The target is a CBS domain-containing protein from Archaea. The binder, a 112-residue nanobody, sits on a site made of loops, strands and helices, where acidic and basic side chains lie among nonpolar ones.

Target sequence: MRMDMFFSLLKKVRIREAMKSGVITVGLESTVHEVLKSLTENHVSGLVVVDEFGETWGVISSIDVIAALKDKSVEEINGLTAEDIMTPQAIEIGPEKTLEDAARVMAEKGIHRLVIGHPHEGRRVPVGIITATDIIRELKKEMS

Starting nanobody: EVQLVESGGGLVQAGGSLRLSCVASGIDFELRAMAWYRQPPGNERDWVATIRDSRAIYADSVKGRFTVSRDNAKNTLYLQMNSLEPEDTATYYCWDHYNQIWGQGTLVTVSS

The two are predicted to dock like this:
Amino acid sequence: MRMDMFFSLLKKVRIREAMKSGVITVGLESTVHEVLKSLTENHVSGLVVVDEFGETWGVISSIDVIAALKDKSVEEINGLTAEDIMTPQAIEIGPEKTLEDAARVMAEKGIHRLVIGHPHEGRRVPVGIITATDIIRELKKEMS
Amino acid sequence: EVQLVESGGGLVQAGGSLRLSCVASGIDFELRAMAWYRQPPGNERDWVATIRDSRAIYADSVKGRFTVSRDNAKNTLYLQMNSLEPEDTATYYCWDHYNQIWGQGTLVTVSS
């Protein structure tokens, strides 16, 4: 199966059409407890970490949390913040791009989620998240 | 037009130091989140450090050895690299988060 054929089904779908509504954020200084609370209460597998101006600094997945905490005492964990455990993400994508664009970035970088960013007054602010699962869901729909 | 031009790469012995520069033009540099990435030979581009205003964060592999800084009057981003190891050998790239633009890269080779 050629990659061109696989991704061609996604050319007609804009990211804004497939992304999850809303973005769940935490601050750079948020505690691990607050991160865990946000993940579980919002039923999401990932959060966007923002600064006090709302600009994206990174992402936290459930897997990232597990990896960061697995060898730490409760006292060490209580000293950690979102900044300490996040995956920094300097590359984003705009909501006007296609799912093909998102899939290529995910494949090239070996990542499973992408922050949807929007430039606003000299900063990039998050407006959504799109995941590999979202892309697969849309691909299945287009194949039907 | 946004341009990022890296310089300062070269050959250095293990344990040595090197300072990279990235001169930016065509942006409001003072407010931008800027980053350094590196691409080891035959590998993917890896994140190294990010700075915005005075706040900086680092990849675990470089913490305590590398320092990112900026000079807003010169529109220049710096990466001070100390205690260099052969594993630090890579092409180093400057990244403008706002515009999503790379520089051309500067090669750093660390010999044992």
């Amino acid at each position: 199966m050629r990659m061109d054929m696989f991704f061609s089904l996604l050319k007609k779908v804009r990211i804004r059409e497939a992304m999850k509504s809303g973005v769940i954020t935490v601050g750079l200084e948020s505690t691990v407890h607050e991160v865990l609370k946000s993940l579980t209460e919002n039923h999401v597998s990932g959060l966007v970490v923002v600064d006090e101006f709302g600009e994206t600094w990174g992402v936290i997945s459930s897997i990232d949390v597990i990896a960061a905490l697995k060898d730490k005492s409760v006292e060490e964990i209580n000293g950690l913040t979102a900044e300490d455990i996040m995956t920094p993400q300097a590359i984003e994508i705009g909501p006007e791009k296609t799912l093909e664009d998102a899939a290529r970035v995910m494949a090239e970088k070996g990542i499973h989620r992408l922050v949807i960013g929007h430039p606003h007054e000299g900063r990039r602010v998050p407006v959504g998240i799109i995941t590999a699962t979202d892309i697969i869901r849309e691909l299945k729909k287009e194949m039907s | 037009e946004v341009q990022l031009v890296e310089s300062g790469g070269g050959l250095v012995q293990a344990g040595g130091s090197l300072r990279l520069s990235c001169v930016a033009s065509g942006i409001d540099f003072e407010l931008r989140a800027m980053a350094w990435y590196r691409q080891p030979p035959g590998n993917e581009r890896d994140w190294v450090a990010t700075i915005r205003d005075s706040r900086a964060i680092y990849a675990d592999s470089v913490k305590g050895r590398f320092t990112v800084s900026r000079d807003n009057a010169k529109n220049t981003l710096y990466l001070q690299m100390n205690s260099l190891e052969p594993e630090d050998t890579a092409t180093y790239y400057c990244w403008d988060h706002y515009n999503q633009i790379w520089g051309q890269g500067t090669l750093v080779t660390v010999s044992s």

Residues are numbered sequentially along each chain, without an antibody numbering scheme. All structures are computed models, and all effects on binding are predicted from them rather than measured.

## Mutant 1: Y98→H

Y98→H merits a look because it greatly impairs predicted binding. The CDR3 tyrosine rests against target P119, G122 and R123, and its backbone hydrogen-bonds to target R124. The mutant cannot be placed reliably, but histidine may be too polar for this patch.

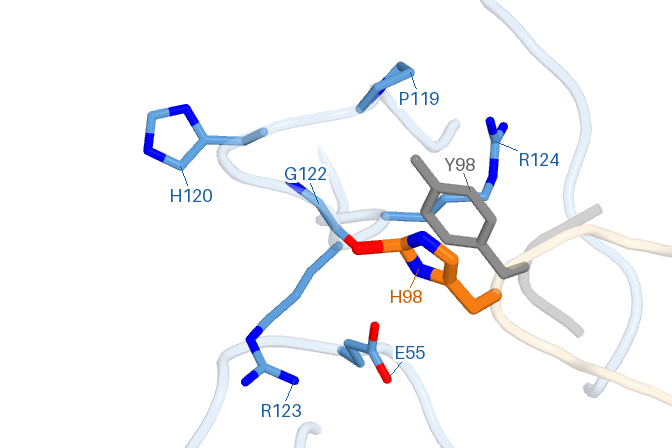
Y98→H, with the old side chain in gray, the new one in orange, and target residues including P119, G122, R123 and R124 in blue. Here and below, any dashes link polar atoms that lie close in one sampled model; only those that persist from model to model count as bonds in the text.

## Mutant 2: Q100→I

According to the prediction, Q100→I makes the binder worse at holding the target. This CDR3 glutamine hydrogen-bonds to the backbone of target A90 and E92 and lies against E92 and R124. An isoleucine side chain cannot form such bonds, a possible cause of the loss, although the mutant's position is uncertain.

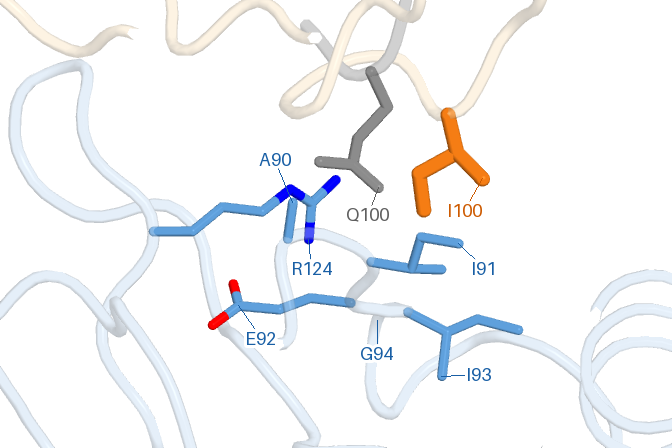
Q100→I beside target A90, E92 and R124.

## Mutant 3: Y98→P

With Y98→P, the binder's modelled hold is far looser, and no dependable complex emerges. Proline lacks an amide hydrogen and restricts the backbone, so it may disturb both the bond to target R124 and the packing around target P119.

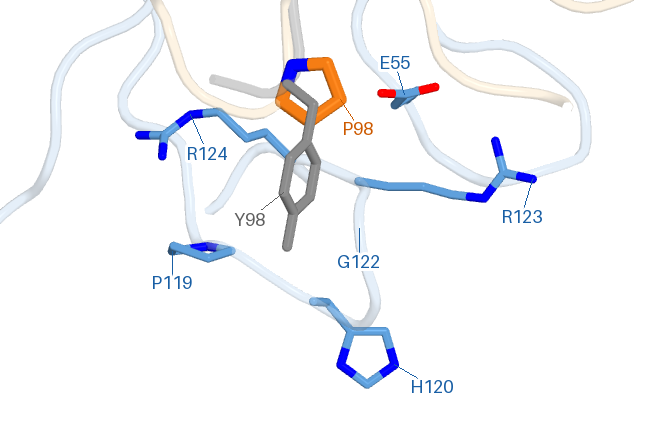
Y98→P beside target P119, G122, R123 and R124.

## Mutant 4: L31→N

The outcome of L31→N is no real change in predicted binding, and the mutation is not kept. The CDR1 leucine only grazes target G122 and R123, and asparagine grazes G122 alone. Such a peripheral side chain probably contributes little.

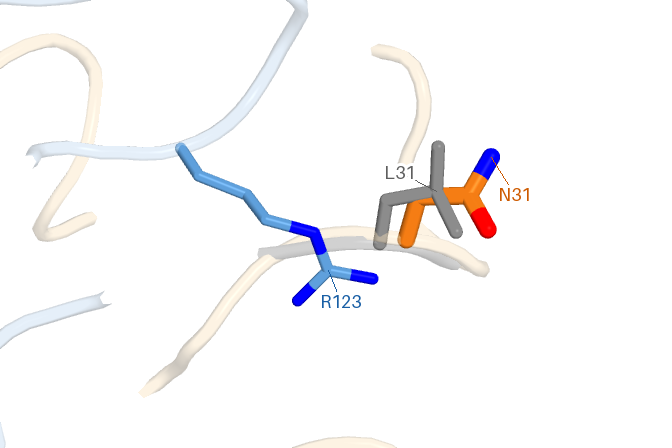
L31→N near target R123.

## Mutant 5: Y98→N

The sequence containing Y98→N is predicted to bind far more loosely. Its placement is unresolved, but a short, polar amide seems a poor substitute for the nonpolar surface that tyrosine lays against target P119, G122 and R123.

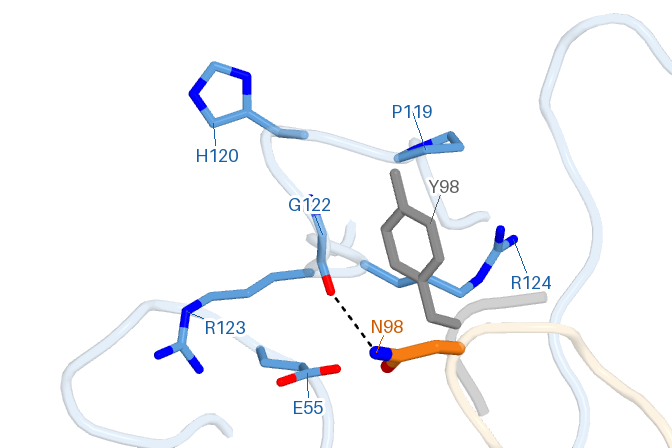
Y98→N beside target P119, G122, R123 and R124.

## Mutant 6: T50→K

T50→K merits a look because it leaves predicted binding about level. The CDR2 threonine touches target W57; lysine keeps that contact and adds a hydrogen bond to the backbone of target T56. Meanwhile, binder Q100 loses its bond to the backbone of target E92, perhaps offsetting the addition. The starting design remains the incumbent, the best so far.

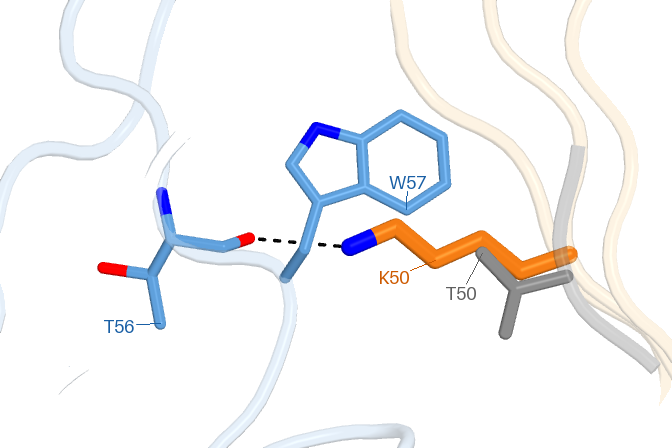
T50→K with target T56 and W57.

## Mutant 7: A33→K

According to the prediction, A33→K makes the binder better at holding the target. The CDR1 alanine scarcely reaches target E55, whereas lysine lies along target E55 and W57 and hydrogen-bonds to the backbone of T56. Binder Q100 again loses its bond to target E92. Since T50→K makes the same exchange of bonds without benefit, the gain plausibly comes from added packing and a positive charge near the glutamate. This mutant becomes the incumbent.

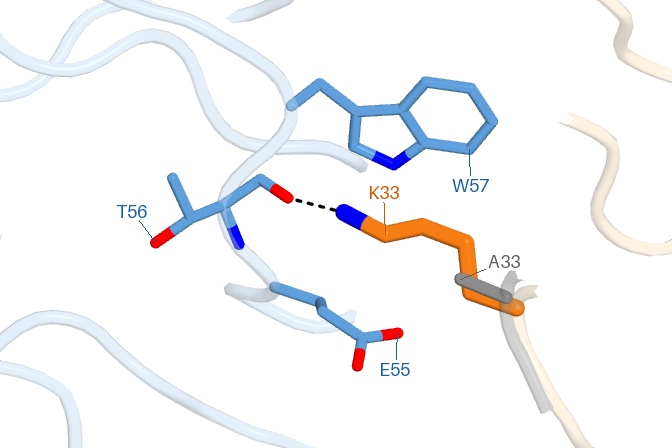
A33→K with target E55, T56 and W57.

## Mutant 8: R55→N

With R55→N, the computed hold is looser. The CDR2 arginine stretches across target L28 and W57 and forms salt bridges with target E29 and E83. Asparagine merely brushes W57, apparently too short to cover this surface. Contacts gained by binder W95 and Q100, with target I91 and E92 respectively, do not make up the difference.

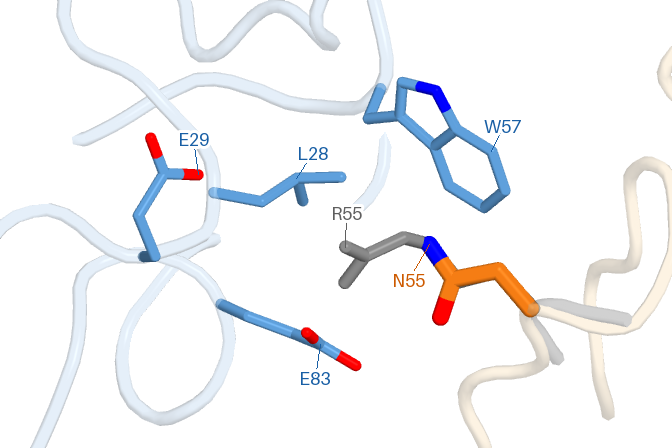
R55→N among target L28, E29, W57 and E83.

## Mutant 9: K33→R

The outcome of K33→R is a loss of predicted binding. Arginine keeps the contact with target W57 and the bond to T56, and adds a bond to the backbone of target Q89, but it no longer lies against target E55. As the charge is unchanged, lysine's fit beside E55 may matter more than an extra hydrogen bond.

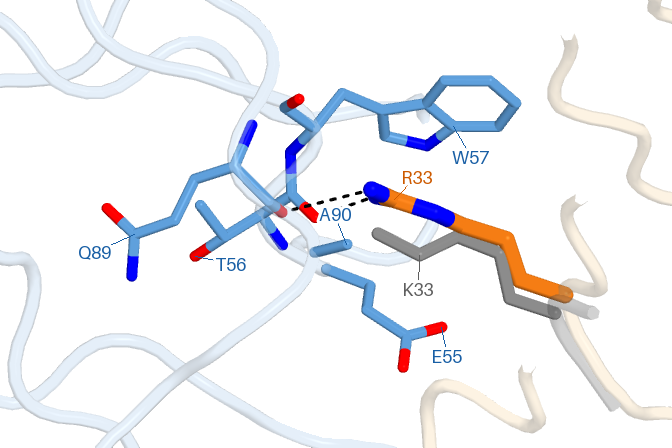
K33→R with target E55, T56, W57 and Q89.

## Mutant 10: R55→G

The sequence containing R55→G is expected to bind far more loosely, and it yields no trustworthy model of the complex. Glycine has no side chain to cover target L28 and W57 or pair with E29 and E83, and it may also make CDR2 more flexible.

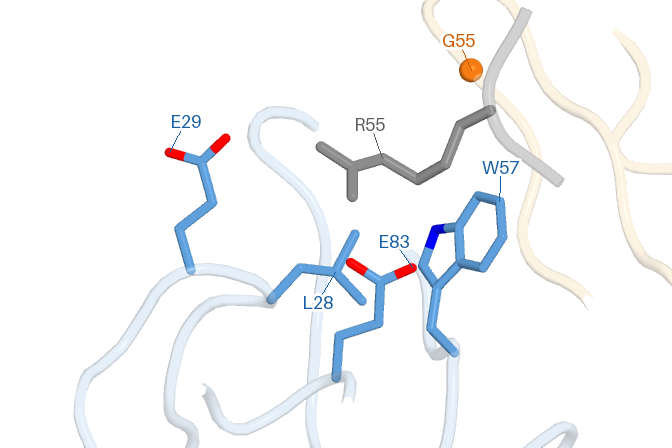
R55→G among target L28, E29, W57 and E83.

## Mutant 11: R52→K

R52→K merits a look because it improves predicted binding. At this CDR2 position, both residues form salt bridges with target D51 and E55, touch W57 and sit near the like charge of target R123. Lysine gives up a contact with target F53. The contacts do not explain the gain, but the mutation joins A33→K in the incumbent.

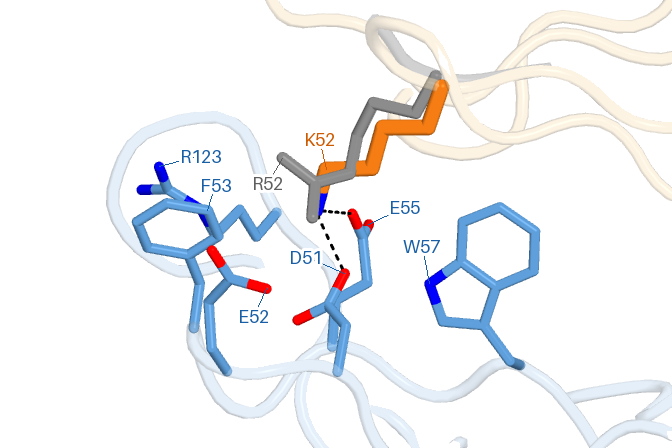
R52→K with target D51, F53, E55, W57 and R123.

## Mutant 12: Y98→L

According to the prediction, Y98→L makes the binder better at holding the target. Leucine preserves tyrosine's contacts with target P119, G122 and R123 and the backbone bond to R124. Elsewhere, binder Y37 and T50 gain hydrogen bonds to target Q89. The patch thus seems to need nonpolar bulk without requiring a ring, and the smaller leucine may let the nanobody settle differently. The mutation is carried forward.

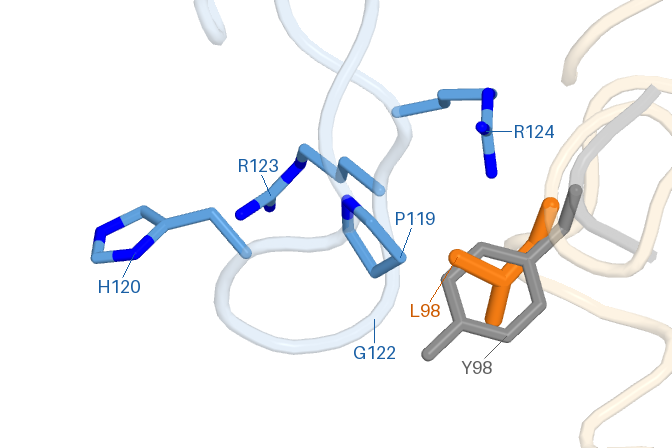
Y98→L beside target P119, G122, R123 and R124.

## Mutant 13: R55→F

With R55→F, the modelled hold is neither appreciably tighter nor looser, so the incumbent keeps arginine. Phenylalanine forfeits the salt bridges but covers target L28, W57 and E83, while binder Y37 loses its packing against target Q89. Set beside asparagine and glycine, this suggests that coverage matters at position 55 and charge is dispensable.

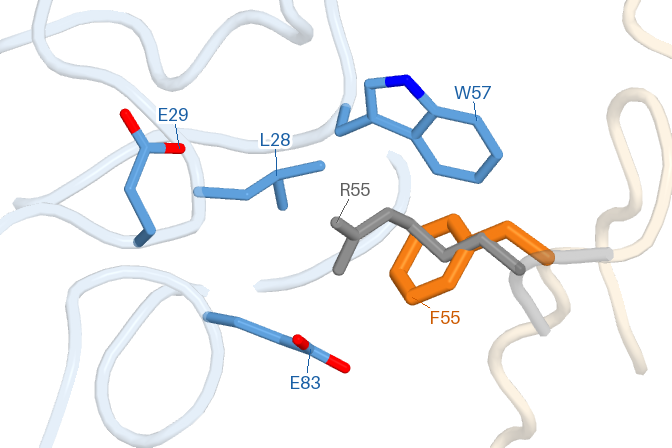
R55→F among target L28, E29, W57 and E83.

## Mutant 14: H97→F

The outcome of H97→F is a loss of predicted binding. The CDR3 histidine hydrogen-bonds to target E55 and E92 and nestles against both and R124; phenylalanine meets only target Q89. Binder Y37 also loses its contacts with Q89, and binder K33 leaves target W57. A new backbone bond from binder R45 to target K109 and packing of binder K52 against target E55 do not compensate. The acidic surroundings appear to favor a polar ring.

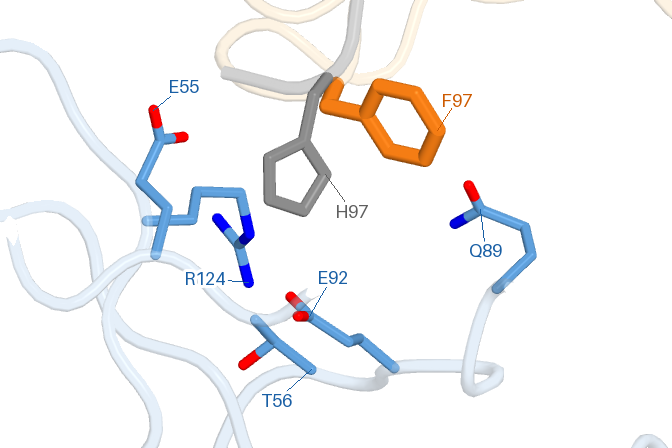
H97→F with target E55, Q89, E92 and R124.

## Mutant 15: W95→T

The sequence containing W95→T is predicted to bind far more loosely. In the incumbent, this CDR3 tryptophan only skims target Q89, and threonine makes no consistent contact. However, binder K52 loses its salt bridge to target D51, and binder H97 loses its bond and packing with target E55. The tryptophan may therefore act indirectly, supporting the residues that grip the target.

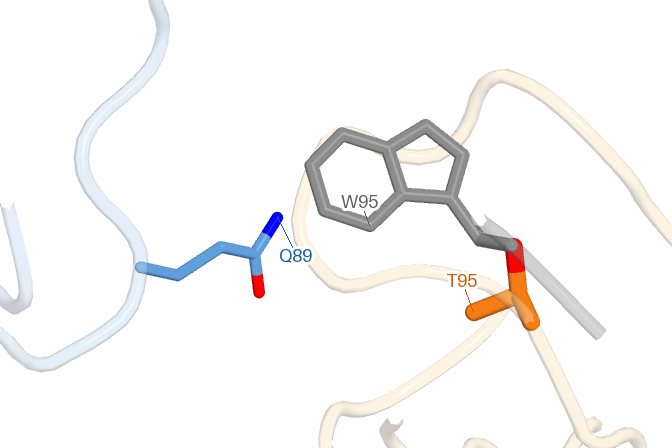
W95→T near target Q89.

## The resulting design

The best design is A33→K + R52→K + Y98→L. It is predicted to bind far better than the starting nanobody, and its interface is modelled with confidence.

Final sequence: EVQLVESGGGLVQAGGSLRLSCVASGIDFELRKMAWYRQPPGNERDWVATIKDSRAIYADSVKGRFTVSRDNAKNTLYLQMNSLEPEDTATYYCWDHLNQIWGQGTLVTVSS

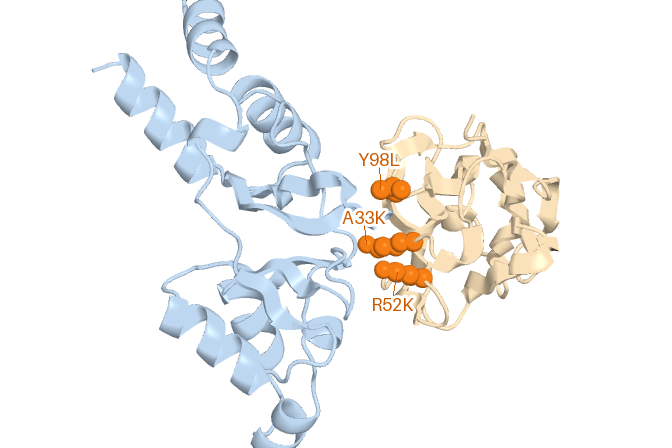
The whole final complex, with the target in pale blue, the binder in pale orange and the mutated side chains as orange spheres.

The predictions favor a binder that surrounds target W57 and its acidic neighbors with long side chains. Lysine is preferred to arginine at binder positions 33 and 52. Binder position 55 needs enough bulk to cover target L28 and W57, which either arginine or phenylalanine supplies. In CDR3, the models favor histidine at 97 for bonding to target E55 and E92, leucine at 98 against target P119, G122 and R123, and glutamine at 100 beside target R124, with tryptophan retained at 95.

The changes to avoid in the binder, on the same predictions, are short side chains at 55, histidine, asparagine or proline at 98, phenylalanine at 97, isoleucine at 100, and shrinking W95 to threonine, even though that tryptophan makes little direct contact in the final complex.